Researcher: How can a small protein hold a site where greasy side chains lie among charges and exposed backbone, all of which need partners once water is displaced? The target is a bacterial p-hydroxycinnamoyl CoA hydratase/lyase, and the binder is a 68-residue miniprotein.

Target sequence: MSEWKTVTVDLDGSVAVVTLNRPHKRNAMSPQLHIDMSDVLEKLRYDTASKVLVITGAGESFCAGMDLKEFFVELKDNPAEFDRIYRMATEWRYRTLRYYPKPTICMVNGYCFGGAFTVVEACDLAYVAKEATLGLSEINFKHYPGGSVSKSLANLLRPRDALFLAMTGRTFKGDRAAEIGFVNAAYPAADLRREVMAIAHEIAQKDPDALQACKEGYRFSLEMSAEASMNFTAAKSDQLTMRQKDSWRSEGIGDFLSGKYRPGLGGHEQAAKPSS

Starting binder: GREELEAMLRLMLSIAEWTLKNGMITQEKFEAHKKMIEELFASDSLEEIKEGIDYLFDNSNGDFVLPQ

Computed backbone of the complex, before any changes:
């Protein structure tokens, strides 16, 4: 993998561990971090060695917020660059991650504030250290949770939980994050990496085309009526069959010749199996 | 201008207070930050204020990250 200034990528088998690496700044999102994450996600999209991404932070923080100096002091008088970086930040945190063709898991290892919530929500799965402190502090600074955080809250939380956190600005612990549905589960910090990597490796053994279909079927159905979703998923099933066709054709013919599959009984059955 | 620098100092003090409340820095470290910020408020030199703000950002180990 290429070297980045603010992010590291390490492979653990077929799992790419993407680490926000500004621990001396509590992994604050800087212009360079947005540039680096955009490039990392583009390169990993086409990397054949990685099948699942785990996104986490170095040191005691996952991501404690926005780099005040680099955004509001250094870019103050360059509105074109500010706009370019802001659009890039929105793109990778919301759209790129949400519809990423590989499974994404957020490992919230520590402090998680503000815009980091969008990253956590846009991943397919999320797990948190029980000891982690999370929060939407913007109201304490006369602001509100921007950068698509409002949509992230609407997607994952009941209205009472979402509005309470946004309006009070109170911090909460990883246990509470799991209780309100912001993440899948919380683990003691000492166990978090082991538990998350076990889940990542389990997913990495599944057929990647089937995993992508699972994600797209679910995520796009959220934007559809029931009838639209049924038609979309029928076409998605045909797309899955087409993507698996060479693998299915090779394996299916072998299974038929060996007696593993009896297509004559169904006539029109899909014989595709997820490859590992 | 001075108004913008003072607004930044007020914001930085608010961040430090929030950081202390959430147990992310010690009382001792907070008092050191507060003392330096108060000295910068009293300064008549815009350049001194700018340099002090840069120093705090670069030497405070992430204590002035905007939690947004």
């Amino acid at each position: 993998m290429s070297e980045w200034k603010t992010v590291t990528v390490d492979l653990d088998g077929s799992v790419a561990v993407v680490t926000l690496n500004r621990p001396h700044k509590r992994n604050a999102m800087s212009p360079q971090l947005h540039i680096d994450m955009s490039d990392v996600l583009e390169k990993l999209r086409y990397d054949t060695a990685s099948k699942v991404l785990v996104i986490t932070g170095a040191g005691e923080s996952f991501c404690a917020g926005m780099d005040l100096k680099e955004f509001f002091v250094e870019l103050k008088d360059n509105p074109a660059e500010f706009d370019r970086i802001y659009r890039m930040a929105t793109e990778w945190r919301y759209r790129t991650l949400r519809y990423y063709p590989k499974p994404t898991i957020c490992m919230v290892n520590g402090y998680c504030f503000g815009g980091a919530f969008t990253v956590v929500e846009a991943c397919d799965l999320a797990y948190v250290a029980k000891e982690a402190t999370l929060g939407l502090s913007e109201i304490n600074f006369k602001h509100y949770p921007g950068g698509s955080v409002s949509k992230s809250l609407a997607n994952l939380l009941r209205p009472r939980d979402a509005l309470f956190l946004a309006m009070t600005g109170r911090t909460f612990k990883g246990d509470r994050a799991a209780e309100i549905g912001f993440v899948n589960a919380a683990y003691p910090a000492a166990d978090l990496r082991r538990e998350v990597m076990a889940i990542a490796h389990e997913i990495a053994q599944k057929d990647p085309d089937a995993l992508q279909a699972c994600k797209e079927g679910y995520r796009f159905s959220l934007e559809m009526s029931a009838e639209a979703s049924m038609n979309f998923t029928a076409a998605k099933s045909d797309q899955l069959t087409m993507r698996q066709k060479d693998s299915w054709r090779s394996e299916g013919i072998g299974d038929f010749l060996s007696g593993k599959y009896r297509p004559g009984l169904g006539g029109h059955e899909q014989a595709a199996k997820p490859s590992s | 201008g001075r108004e913008e620098l003072e607004a930044m100092l007020r914001l930085m003090l608010s961040i430090a207070e929030w950081t202390l409340k959430n147990g992310m820095i010690t009382q001792e470290k907070f008092e050191a930050h507060k003392k330096m910020i108060e000295e910068l408020f009293a300064s008549d030199s815009l350049e001194e204020i700018k340099e002090g703000i840069d120093y705090l950002f670069d030497n405070s180990n992430g204590d002035f990250v905007l939690p947004q």

Modeller: The structures here are computed, and so is every verdict on whether binding rises, falls or holds steady. The binder's first helix lies against the target's L68, F113 and F141, its third helix meets the target's L68 and K69, and its tail runs from the target's H24 to E138.

Researcher: The first trial combines M24H and P67D. Binder M24 rests against the target's R26, Y111 and F113, with a backbone hydrogen bond to R26. Binder P67 touches the target's F113, S137 and F141, with a backbone bond to S137.

Modeller: The pair ranks far lower. No reliable pose emerges, so there are no new contacts to read. Polar groups may be costly against these aromatic rings, but neither replacement can be blamed alone.

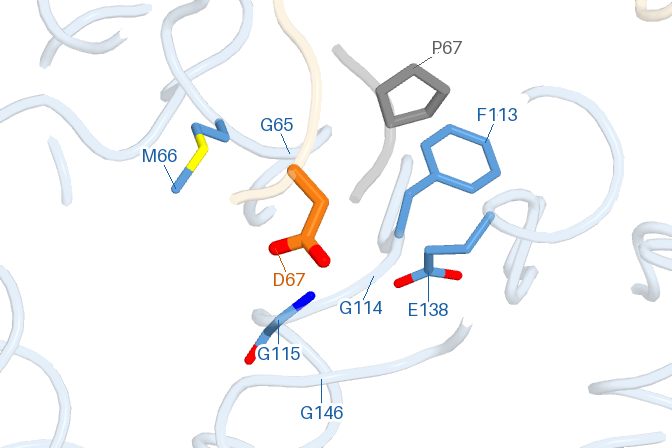
P67D, with the variant laid onto the earlier pose near target M66, F113 and E138, showing the old side chain in gray, the new one in orange and target residues in blue. Here and below, any dashes link polar atoms that lie close in one sampled model; the text follows the consensus of the predictions, so the two can differ.

Researcher: What about D58E? In the binder's third helix, D58 forms a salt bridge with the target's K69.

Modeller: It is predicted to be tolerated, with no real gain, so the starting design stays. The longer acid keeps that bridge and also reaches the target's K25. Exposed salt bridges often add little, because water competes for both charges.

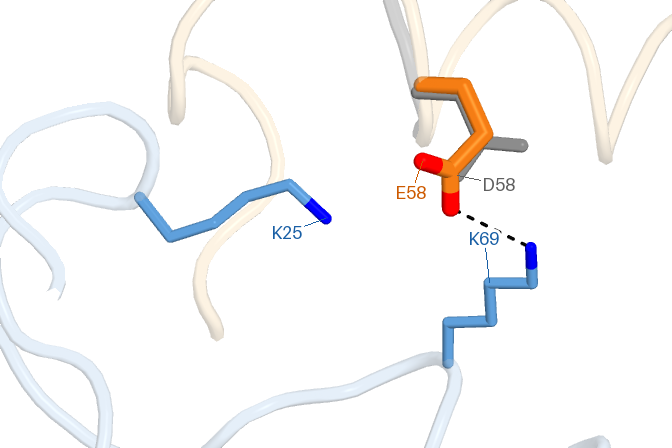
D58E with target K25 and K69.

Researcher: In the first helix, binder N22 hydrogen-bonds to the target's T171. How does N22E fare?

Modeller: It ranks about the same and is not kept. Glutamate retains the bond and lies against T171, while binder L11 loses touch with the target's F141. Either an amide or an acid seems able to partner this hydroxyl.

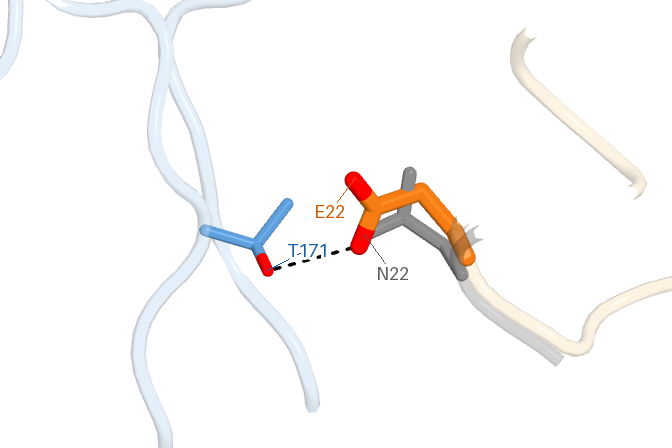
N22E with target T171.

Researcher: Now P67F with Q68D, at the binder's tip. P67 sits against the target's F113, S137 and F141. Q68 touches the target's E138 and makes backbone-to-backbone bonds with its M66 and G115.

Modeller: Together they are predicted to weaken binding greatly. The tail rearranges: F67 takes over the bond to the target's M66 and touches its E138 and F141, while D68 touches M66 and forms a salt bridge with the target's R93. Binder M8, V65 and L66 all lose contacts, which the new bridge apparently cannot repay.

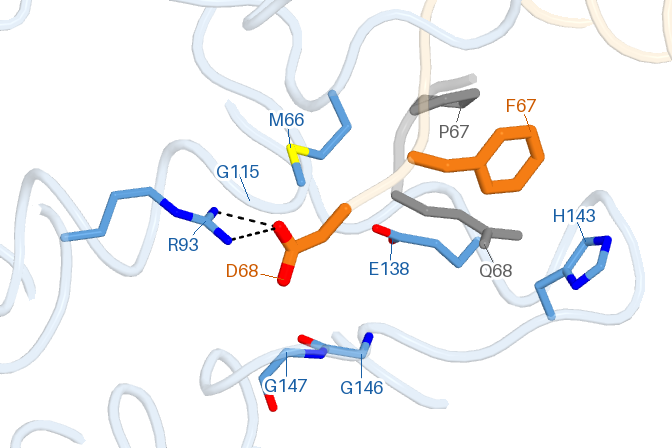
P67F and Q68D, with the old binder laid onto the new pose near target M66, R93, G115 and E138.

Researcher: What if N22F takes the place of that asparagine bonded to the target's T171?

Modeller: That is expected to hurt badly. The ring touches T171 but cannot make the same hydrogen bond, and binder L66 loses its side-chain contact with the target's M66. Since glutamate was tolerated, the position probably needs a polar partner for the threonine, though the ring's bulk may also matter.

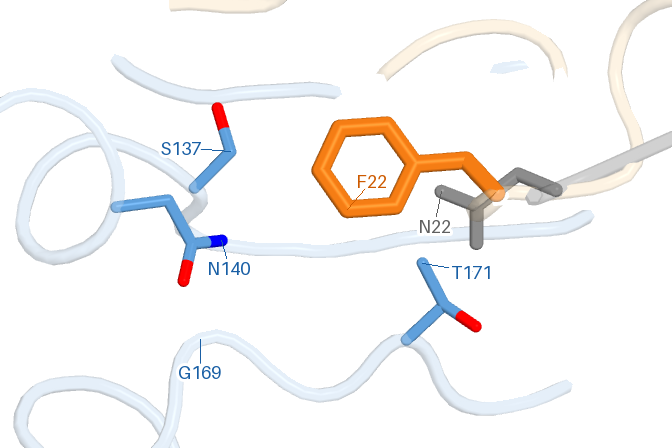
N22F with target S137, N140 and T171.

Researcher: Take D54N with L66I. Binder D54 only grazes the target's K69. Binder L66 lies against the target's M66 and L68, its backbone bonded to that of M66.

Modeller: This variant ranks much lower. N54 remains marginal, while I66 keeps only the contact with the target's L68. Next door, binder P67 loses its bond to the target's S137 and its contact with F141. Branching close to the backbone may displace the tail, although the charge removed by D54N could contribute.

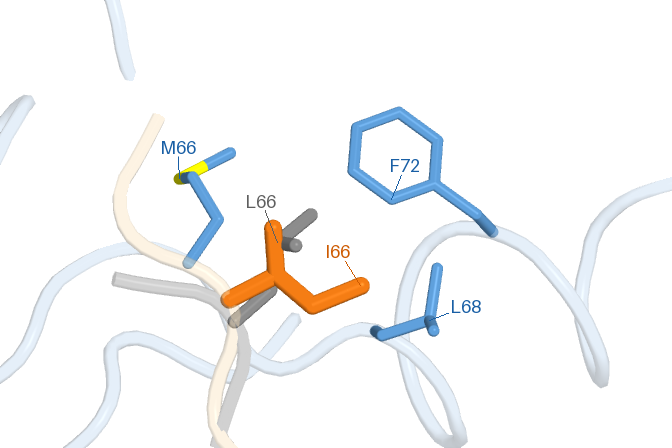
L66I with target M66, L68 and F72.

Researcher: Binder G62, in the loop leading to the tail, bonds backbone to backbone with the target's H24. What does G62A do?

Modeller: It is predicted to be severely damaging, and the binder cannot be placed with confidence. Glycine allows backbone angles that other residues find costly, so even a methyl group may strain this loop.

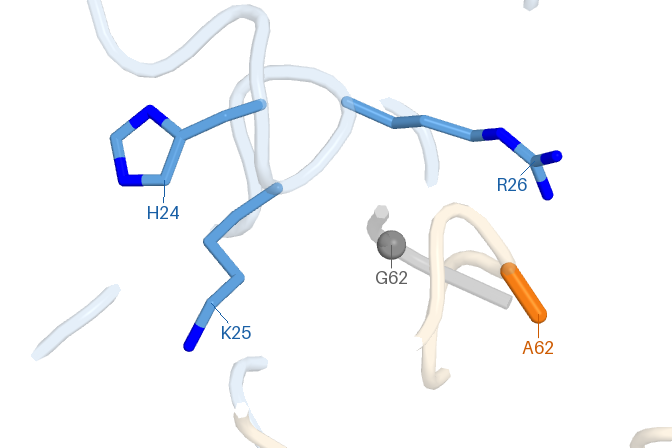
G62A, with the variant laid onto the earlier pose beside target H24, K25 and R26.

Researcher: And Q68I alone? The binder's glutamine touches the target's E138, with backbone bonds to its M66 and G115.

Modeller: Q68I is predicted to strengthen binding, and this becomes the best design so far. Isoleucine keeps the M66 bond and E138 contact but loses the G115 bond. Binder L66 shifts its side chain from the target's M66 to F141, which binder S14 no longer presses against. A nonpolar tip may be easier to bury, though the contacts alone do not explain the gain.

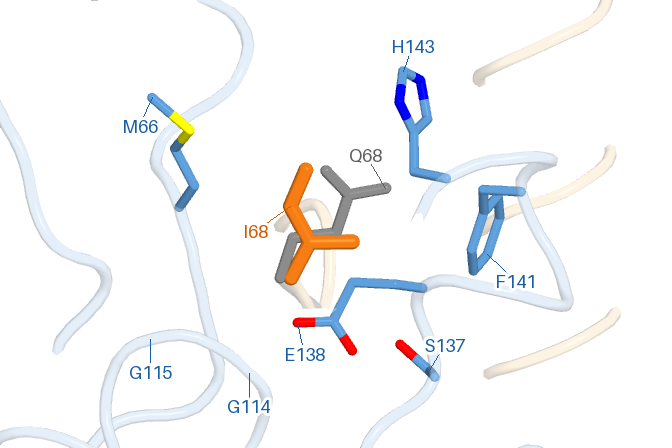
Q68I with target M66, G115, E138 and F141.

Researcher: On that design, consider S14K and W18F in the first helix. S14 now just brushes the target's F141, and W18 covers its F113, S137, N140 and F141.

Modeller: The ranking is essentially unchanged, and neither is carried forward. K14 lies along the target's F141 and bonds to the backbone of its N140. The smaller F18 keeps the target's F113 and S137 and adds T171, but leaves N140 and F141. Lysine may be covering what the smaller ring vacates.

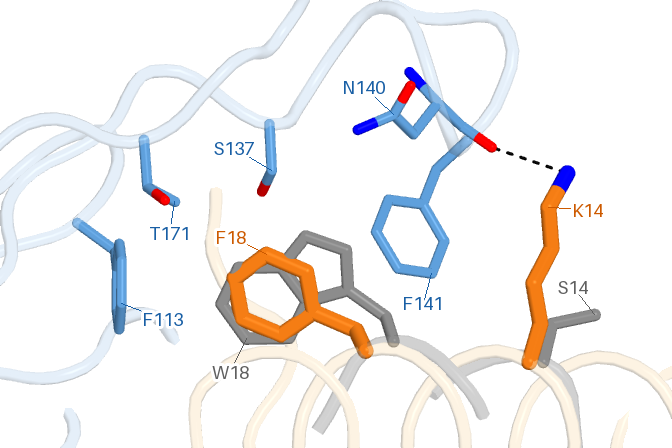
S14K and W18F with target F113, S137, N140, F141 and T171.

Researcher: How about N61H with P67F? Binder N61 hardly reaches the target's H24 and R26, while P67 still sits against its F113, S137 and F141.

Modeller: The combination is expected to hurt greatly. H61 stays peripheral. F67 keeps the target's F113 and the S137 bond but turns toward its R26 and A64. Both it and binder L66 lose the target's F141, and binder M24 loses side-chain contact with the target's R26. The ring may be too large for proline's space, though it is not tested alone.

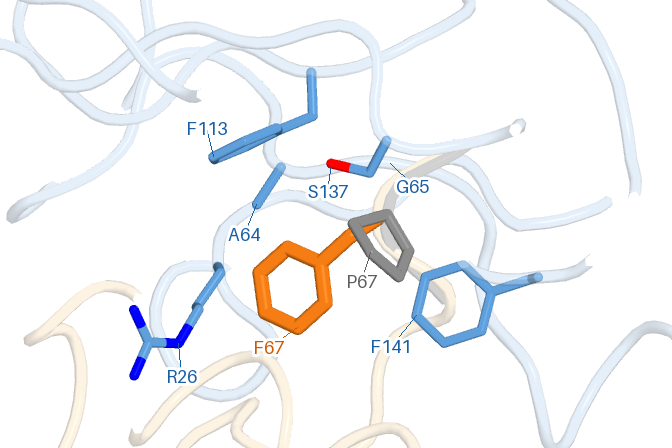
P67F with target R26, A64, F113, S137 and F141.

Researcher: In the binder's third helix, F57 leans on the target's L68 and K69. What happens with F57Q?

Modeller: It ranks lower. Glutamine touches and hydrogen-bonds to K69, but the target's L68 loses contact with this position and with binder M8 and L11. The phenyl ring probably holds together a hydrophobic cluster worth more than the new bond.

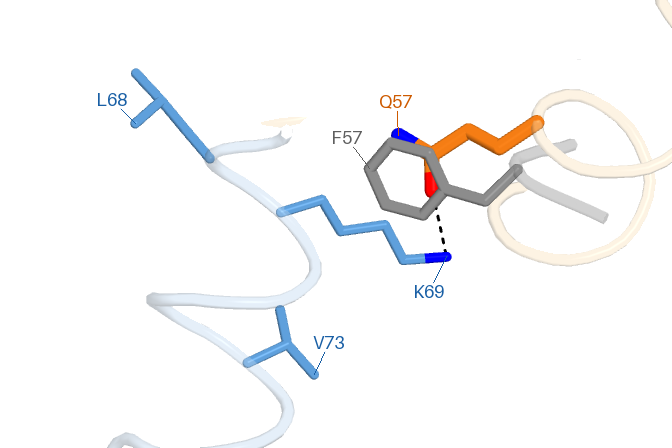
F57Q with target L68, K69 and V73.

Researcher: Next come T19N, in the first helix, and N61G, in the loop. Binder T19 skims the target's R26, and N61 skims its H24 and R26.

Modeller: These are predicted to be advantageous, and both join Q68I in the best design so far. N19 hydrogen-bonds to the target's R26, and the G61 backbone bonds to its K25. The backbones of binder F57 and G62 also gain bonds to the target's K25 and R26, respectively. Glycine may let the loop settle closer, but the credit belongs to the pair.

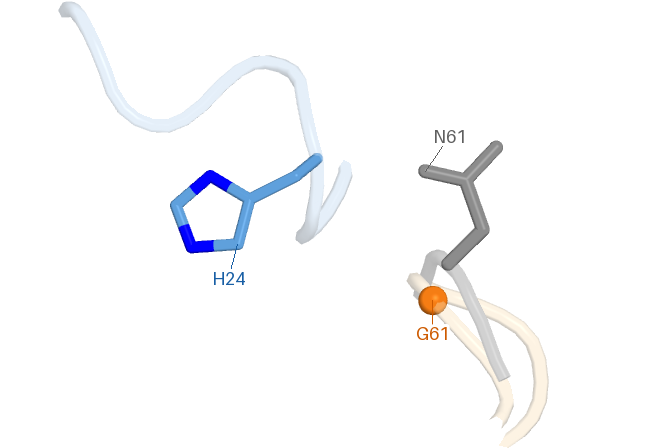
N61G with target H24.

Researcher: What of L66V with P67A? Binder L66 now touches the target's L68 and F141 and bonds to the backbone of its M66. P67 meets the target's F113, S137 and F141.

Modeller: They are predicted to weaken binding sharply. Both residues keep their backbone bonds, but V66 trades the target's L68 for M66, and A67 retains side-chain contact only with the target's F113. Binder N19 also loses its bond to the target's R26. The smaller side chains probably leave the site underfilled, and alanine lacks proline's rigidity.

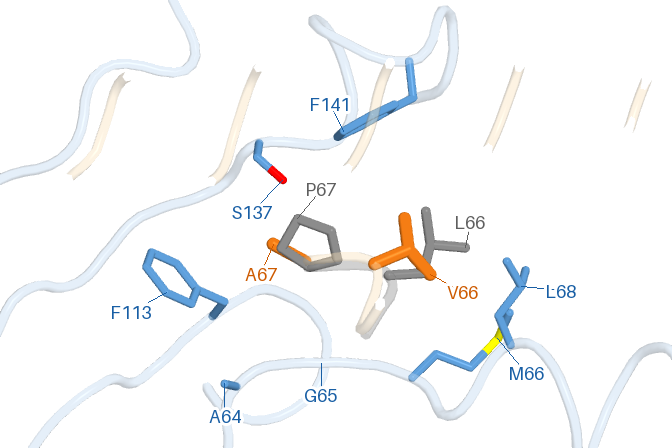
L66V and P67A with target M66, L68, F113, S137 and F141.

Researcher: Binder M24 lies across the target's R26, Y111 and F113. How does M24L compare?

Modeller: It is predicted to be tolerated without benefit, so methionine stays. Leucine reproduces those contacts and the backbone bond to R26, suggesting that a similarly sized nonpolar side chain is enough.

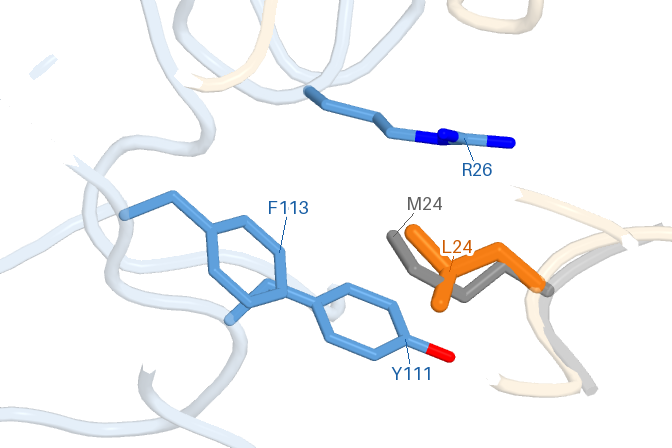
M24L with target R26, Y111 and F113.

Researcher: And L66S, replacing the binder leucine that spans the target's L68 and F141 and bonds to its M66?

Modeller: The design ranks far lower. Serine still touches the target's L68 but loses F141 and the M66 bond, and binder M8, W18 and V65 lose contacts too. This single replacement suggests that leucine's nonpolar bulk seats the tail.

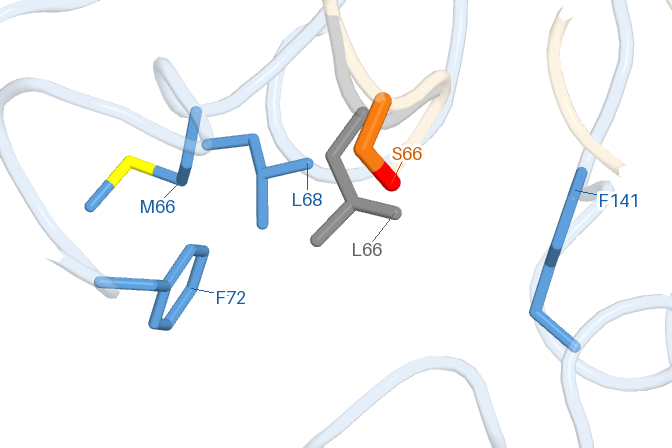
L66S with target M66, L68, F72 and F141.

Researcher: Consider F57Y with G62Y. Binder F57 touches the target's L68 and K69, with a backbone bond to its K25. The G62 backbone bonds to the target's H24 and R26.

Modeller: This pair is predicted to be highly damaging. Y57 leaves the target's L68 and bonds to its D67. Y62 keeps the H24 bond and spreads over the target's H24, K25 and R26, but R26 loses its bonds to binder positions 24 and 62 and its salt bridge with binder D63. Crowding of the loop would fit the G62A result, though F57Y may share the cost.

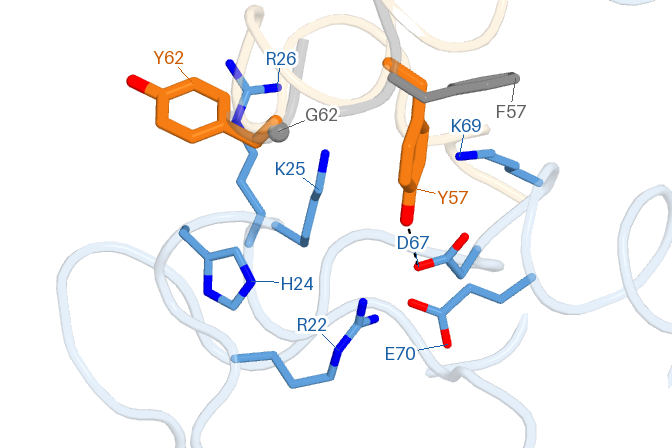
F57Y and G62Y with target H24, K25, R26, D67 and K69.

Researcher: Which design comes out best overall?

Modeller: The one carrying T19N, N61G and Q68I. It ranks far higher than the start, and its predicted interface is confident.

Final binder: GREELEAMLRLMLSIAEWNLKNGMITQEKFEAHKKMIEELFASDSLEEIKEGIDYLFDNSGGDFVLPI

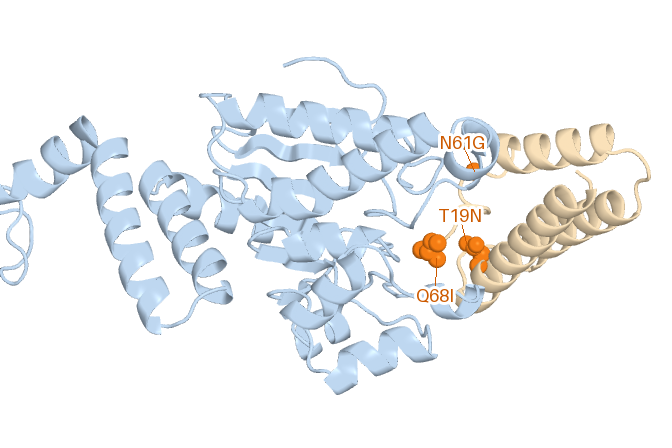
The final complex, with the target pale blue, the binder pale orange and side chains that differ from the start as orange spheres.

Researcher: So what does this target want from a binder?

Modeller: The predictions favor nonpolar cover for the target's L68, F113 and F141, supplied by binder M8, L11, I15, W18 and F57, with methionine or leucine at position 24. In the binder's tail they favor leucine at 66, isoleucine at 68 and proline at 67, although proline was only replaced alongside other changes.

Along the target's H24, K25 and R26, they favor glycine at binder position 62, and G61 together with N19. Binder D63 pairs with that arginine, either acid at binder position 58 suits the target's K69, and asparagine or glutamate at binder position 22 suits its T171. The predictions argue against a phenyl ring at binder position 22, a side chain at 62, a small polar residue at 66, and trading the hydrophobic contact at 57 for a hydrogen bond.